Substitutions in a minibinder against a bacterial XRE family transcriptional regulator

The target is a bacterial XRE family transcriptional regulator, or possibly one domain of it.

Target sequence: MAWDLRGALLKKEERETARLMDFEFRLRARTMRVLAARLNIPSETLVPRIAEGTDDRILRALAREREEDLAALGTILGEATSEAREQLVKELGDPAPYRLA

Starting binder: NKADIKYAKRLLREVARPLKPYVRTYFYIIGVIEEIIYTKKYGKDRREARRIIRRLIKRLEKYLRIYEKLSKRLNKIAFLLEIVVEKIKQSQ

Folding the sequences together gives this model.
């Protein structure tokens, strides 16, 4: 199935929104992998939590398990998010270039 | 590590499938919210407007449940893809 057919079936607004949403899902996935790397835990351990939990809920569980300060983990998550966003913009392009101009 | 590459290709196809209904549900949610705002602002009869708004809120709750289910699937697939791609990179 060609990508042109898929694009032709979606309105321009729907295509732009799909691009942004696809980017956001990829961003969260990358952020969690970067977070796991910074905490030196296997990324696979986050799989059940990613589908069912919010980021806040994941951080609270990690803080409890590791006996670490929740605020410190929140800072690490923020840094992981910035790192992941920078990486993905380089890899995929800016999903909303006119908003960053 | 052909198995990892095959799995990654399958995950890429599975991400594309739920994305379209996810986007459409998002627009349905926006439309319902706009109807609620319009009814609240321009409704002539306050009792009838409240009745209409209650029906719209129930519809919104239905769409939000669908949205959440699709979000969970997309989050899981995207993360599995992240893991598999990283494993492929590390094995090369």
């Amino acid at each position: 199935m060609a990508w042109d057919l898929r694009g032709a079936l979606l309105k321009k607004e729907e295509r732009e929104t799909a691009r942004l949403m696809d980017f956001e899902f990829r961003l969260r996935a990358r952020t969690m992998r970067v977070l796991a790397a910074r905490l030196n835990i296997p990324s696979e351990t986050l799989v059940p939590r990613i589908a069912e939990g919010t980021d806040d809920r994941i951080l609270r569980a990690l803080a409890r398990e590791r006996e670490e300060d929740l605020a410190a983990l929140g800072t690490i998550l923020g840094e992981a998010t910035s790192e992941a966003r920078e990486q993905l913009v380089k890899e995929l392009g800016d999903p909303a270039p006119y908003r960053l101009a | 590590n052909k198995a990892d590459i095959k799995y990654a290709k399958r995950l890429l196809r599975e991400v594309a499938r739920p994305l379209k209904p996810y986007v459409r549900t998002y627009f349905y949610i926006i439309g319902v919210i706009e109807e609620i705002i319009y009814t609240k602002k321009y409704g002539k009869d306050r009792r009838e407007a409240r009745r209409i708004i209650r029906r719209l809120i129930k519809r919104l709750e239905k769409y939000l449940r669908i949205y959440e289910k699709l979000s969970k699937r997309l989050n899981k697939i995207a993360f599995l893809l992240e893991i598999v791609v990283e494993k492929i990179k590390q094995s090369q």

All structures and binding changes described here are computed predictions, not experimental observations.

The first variant is Val23→Phe, in the binder's first helix, where the valine rests against the target's Glu14, Thr17 and Ala18. Predicted recognition of the target is about equal to that of the starting design, which remains the incumbent. The ring keeps those partners and reaches target Met21. Elsewhere, binder Glu82 settles against target Arg33, but binder Phe27 loses target Glu13, binder Asn75 loses its hydrogen bond to target Arg28, and binder Lys89 approaches the like-charged target Arg30. The gains and losses may simply cancel.

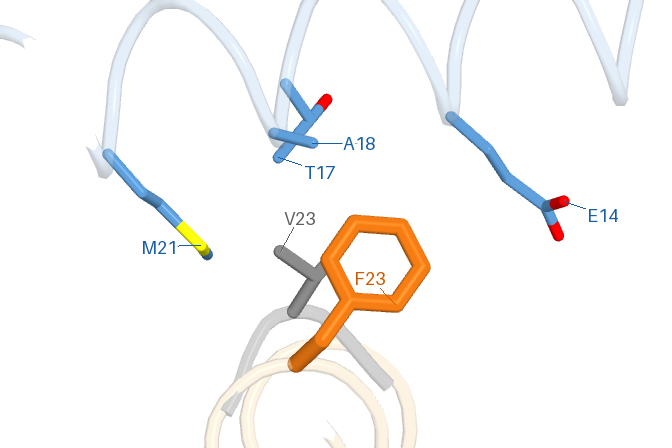
Val23→Phe beside target Glu14, Thr17, Ala18 and Met21, with the old side chain gray, the new one orange and target residues blue. In every panel, a dashed line is a polar contact in that particular model; the text counts only contacts that most of the models share.

Tyr22→Leu changes the neighboring binder residue, which lies against target Met21 and Phe25. In terms of predicted binding, this is a large step backward from the incumbent. The variant cannot be placed reliably on the target, so there are no new contacts to read. Leucine is hydrophobic but shorter, and probably cannot replace a flat ring against methionine and phenylalanine.

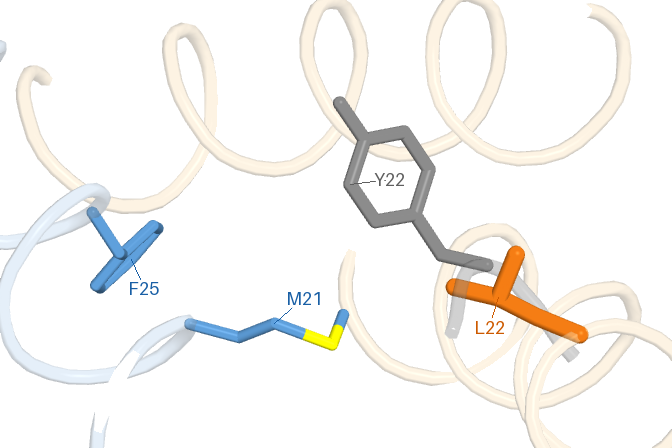
Tyr22→Leu with target Met21 and Phe25.

Leu74→Glu alters a residue in the binder's second helix that also touches target Phe25. Computed affinity falls sharply relative to the incumbent, and no dependable bound arrangement emerges. A carboxylate would be costly to bury against an aromatic ring, and leucine's nonpolar fit is presumably lost too.

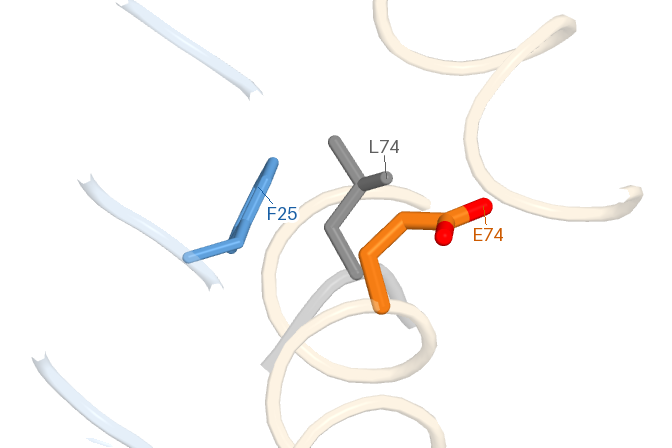
Leu74→Glu with target Phe25.

Phe27→Glu replaces a first-helix ring that lies along target Glu13, Glu14 and Thr17. The substitution badly hurts modelled binding. The glutamate makes no lasting contact with the target, and the hydrogen bond from binder Asn75 to target Arg28 disappears. Most likely the packing surface is missed, and the two target glutamates repel the added negative charge.

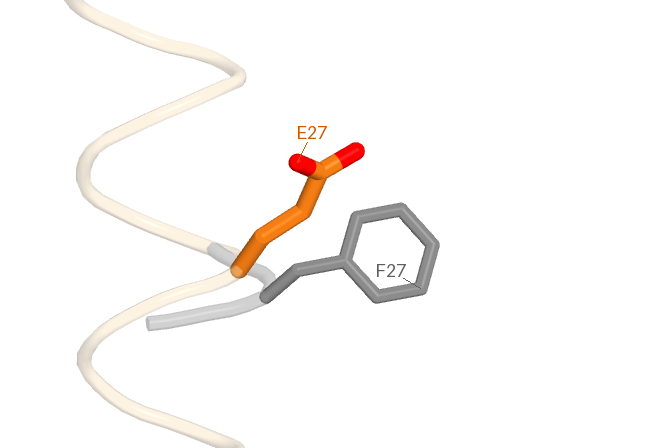
Phe27→Glu, with the old binder laid onto the new pose and no target residue near enough to draw.

Leu74→Phe returns to the binder leucine that touches target Phe25. In this variant, predicted recognition is far poorer than in the incumbent. The new ring still meets Phe25, while binder Lys87 loses its salt bridge to target Glu44. Those contacts hardly explain so large a drop. Taken with the glutamate result, it suggests that the position needs leucine's size and shape as well as its hydrophobicity.

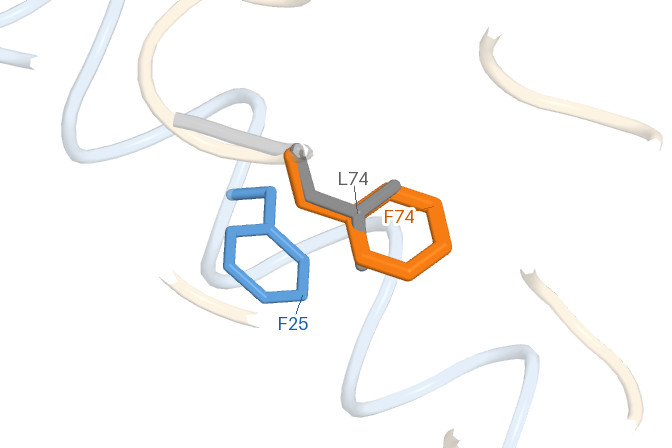
Leu74→Phe with target Phe25.

One helical turn along the binder, Ala78→Lys replaces a methyl group that also sits against target Phe25. For computed binding, this is a major setback from the incumbent, with no trustworthy docking. Alanine probably lets the helix approach closely, leaving little room for lysine, whose charge would also lie near target Arg26.

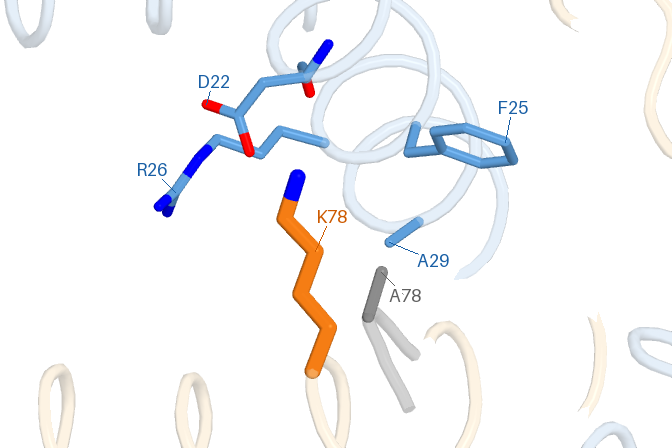
Ala78→Lys laid onto the earlier design's pose, with target Asp22, Phe25, Arg26 and Ala29.

Glu82→Tyr changes a second-helix residue that leans on target Ala29 and Arg30 and forms salt bridges with Arg30 and Arg33. Predicted affinity is greatly decreased relative to the incumbent, and the binder's position becomes uncertain. Tyrosine cannot supply the charge pairing, and its bulk may crowd the site.

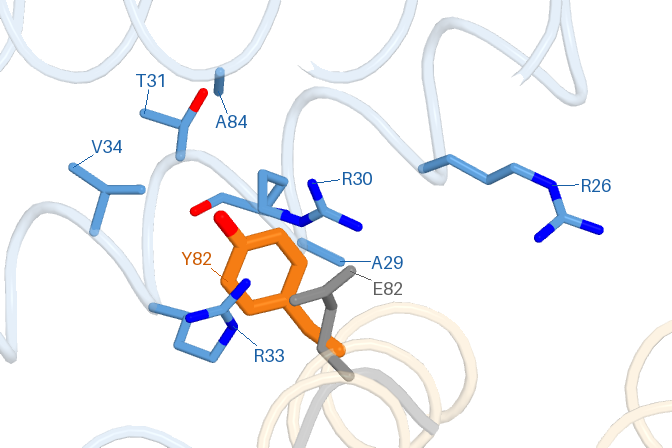
Glu82→Tyr laid onto the earlier design's pose, with target residues including Arg26, Ala29, Arg30 and Arg33.

Ile83→Ala shortens the next binder residue, which nestles against target Ser43 and Glu44. This severely weakens modelled binding, and no convincing complex results. The branched side chain plausibly fills space at the interface that a methyl group leaves empty.

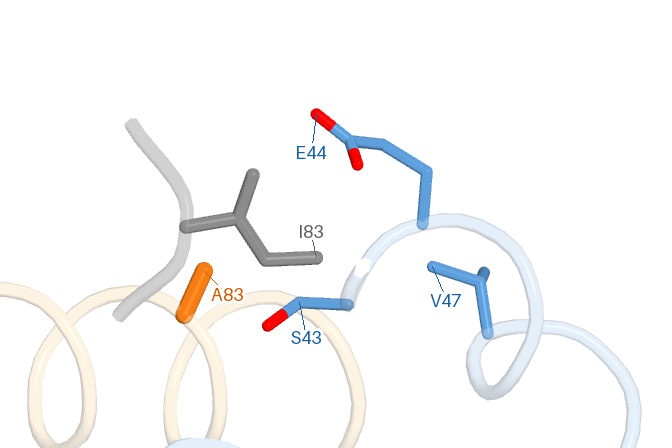
Ile83→Ala laid onto the earlier design's pose, with target Ser43, Glu44 and Val47.

Glu82→Asp takes one methylene from the binder side chain that bridges target Arg30 and Arg33. Predicted recognition is much poorer than in the incumbent, again without a well-defined placement. Since aspartate keeps the charge, the likely requirement is a carboxylate held at glutamate's reach, which neither replacement provides.

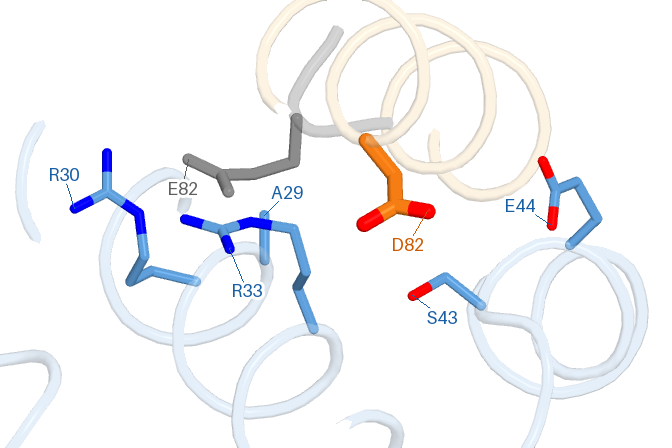
Glu82→Asp laid onto the earlier design's pose, with target Ala29, Arg30, Arg33, Ser43 and Glu44.

Gly31→Ala adds a methyl group in the binder's first helix, at a position with no persistent target contact. In terms of predicted binding, it is an improvement, and the variant becomes the incumbent. The alanine does not engage the target either. Binder Glu82 now lies against target Arg33, binder Lys89 comes near target Arg30, and the salt bridge from binder Lys87 to target Glu44 is lost. These mixed shifts do not clearly explain the gain. Alanine favors a helix more than glycine does, so it may steady the binder's fold.

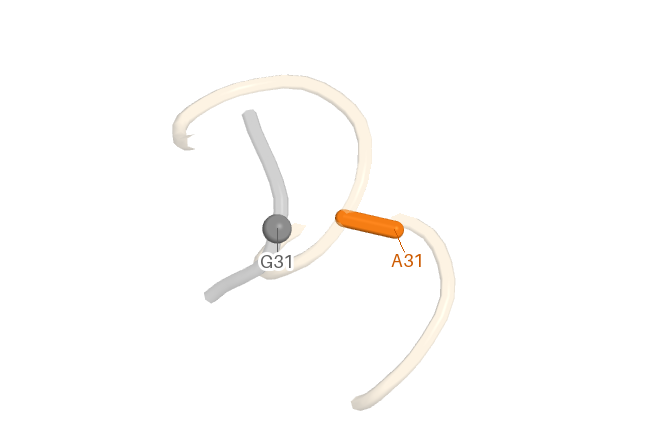
Gly31→Ala, with no target residue near enough to draw.

Glu82→Asp is now made with Ala31 in place, where the binder's glutamate rests on target Ala29, Arg30 and Arg33 and pairs with both arginines. Computed affinity drops steeply relative to the new incumbent, and the bound geometry is unresolved. The repeated result supports the idea that length matters here alongside charge.

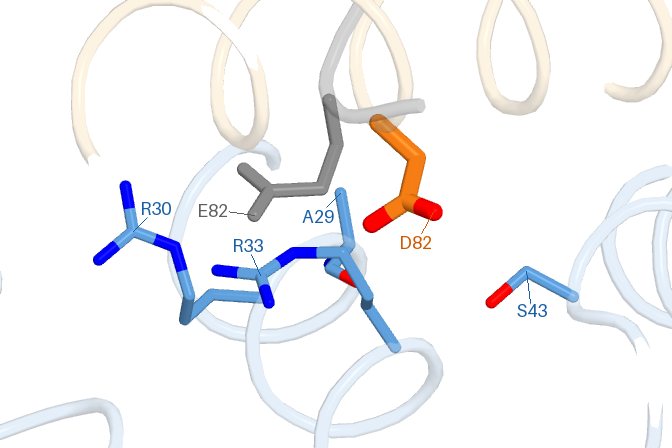
Glu82→Asp in the Ala31 binder, laid onto the earlier design's pose, with target Ala29, Arg30, Arg33 and Ser43.

Phe79→Met replaces a second-helix ring seated in a pocket lined by target Ala29, Met32, Arg33, Ser43, Leu46, Val47 and Ile50. It does heavy damage to predicted binding, and the variant finds no reliable seat on the target. A slender, flexible methionine probably fills this largely hydrophobic pocket less well than a rigid ring.

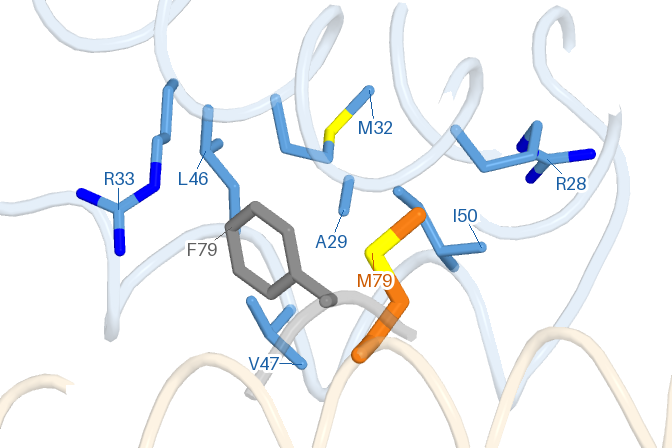
Phe79→Met with target Arg28, Ala29, Met32, Arg33, Leu46, Val47 and Ile50.

Glu34→Asp shortens a residue in the binder's first helix that has no regular partner on the target. Modelled recognition is far poorer than in the incumbent, with no credible docking. Interface contacts offer no explanation. Aspartate is a weaker helix former than glutamate, so the cost may lie within the binder itself.

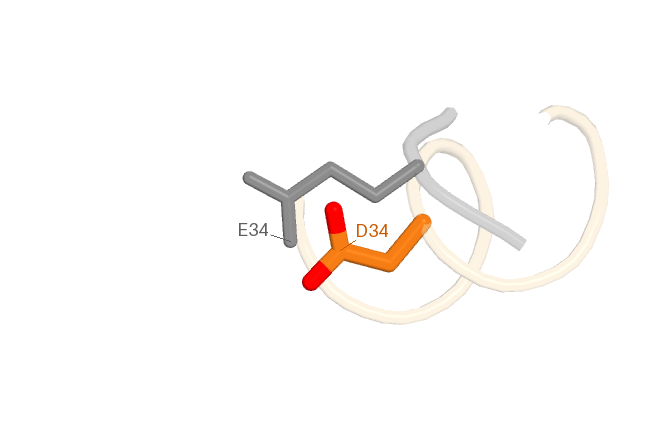
Glu34→Asp laid onto the earlier design's pose, with no target residue near enough to draw.

Tyr26→Trp enlarges a first-helix ring that touches target Thr17 and Met21. For predicted binding, this is neither a gain nor a loss, and the incumbent stays. Tryptophan keeps the contact with Met21 but gives up Thr17. An aromatic face against the methionine may be what counts, with the extra bulk adding little.

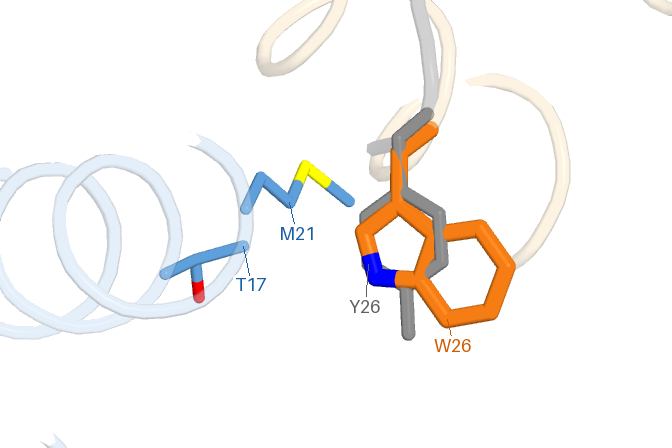
Tyr26→Trp with target Thr17 and Met21.

Leu12→Glu changes a residue early in the binder's first helix that only grazes target Arg26. Computed affinity increases, and this variant, which retains Ala31, takes over as the incumbent. The glutamate forms a salt bridge with Arg26. The benefit probably comes from turning a marginal nonpolar contact into a complementary charge pair.

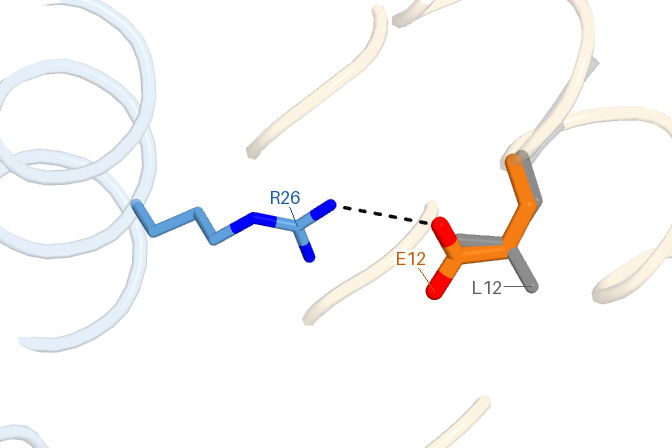
Leu12→Glu with target Arg26.

Asn75→His alters a second-helix residue that lies against target Phe25 and Arg28 and hydrogen-bonds to the arginine. The substitution neither helps nor hurts predicted binding appreciably, so the incumbent keeps its asparagine. Histidine preserves both the packing and the hydrogen bond, and the two polar side chains appear to do the same job.

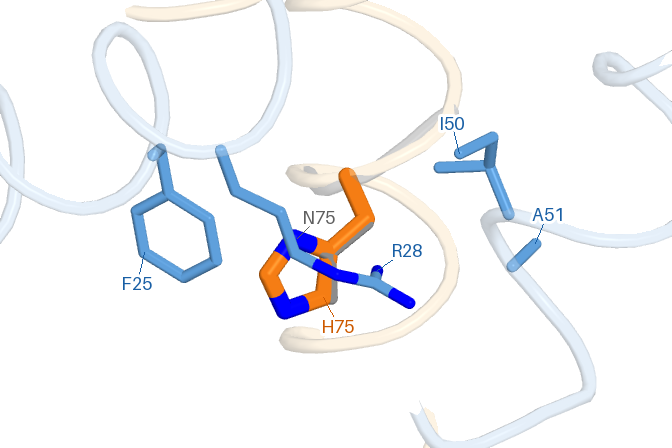
Asn75→His with target Phe25, Arg28, Ile50 and Ala51.

The best design overall carries Leu12→Glu + Gly31→Ala. It is predicted to bind better than the starting design, and its interface is modelled with confidence.

Final binder: NKADIKYAKRLEREVARPLKPYVRTYFYIIAVIEEIIYTKKYGKDRREARRIIRRLIKRLEKYLRIYEKLSKRLNKIAFLLEIVVEKIKQSQ

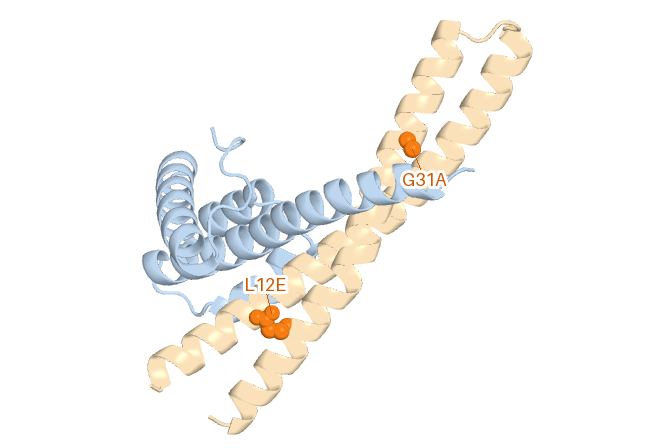
The final complex, with the target pale blue, the binder pale orange and the side chains changed from the start as orange spheres.

For this target, the predictions favor closely fitted nonpolar contacts bordered by complementary charges. The binder's Phe79 should fill the pocket around target Met32, Leu46, Val47 and Ile50, with the branched Ile83 nearby against target Ser43 and Glu44. Target Phe25 is best surrounded by the binder's aromatic Tyr22, medium-sized Leu74 and small Ala78, together with a hydrogen-bonding asparagine or histidine at 75 that reaches target Arg28. The helix running from target Glu13 to Met21 is well served by binder Phe27, with valine or phenylalanine at 23 and tyrosine or tryptophan at 26.

The target's arginines call for acidic partners: binder Glu12 for Arg26, and a full-length Glu82 for Arg30 and Arg33. Binder Glu86 also pairs with target Arg33, and binder Lys72 with target Glu52, though neither was varied. Away from the interface, the predictions prefer the helix-friendly Ala31 and Glu34 in the binder. They argue against charge at binder positions 27, 74 and 78, extra bulk at 74, 78 and 82, and smaller side chains at 22, 79, 82 and 83, even when the replacement looks chemically conservative.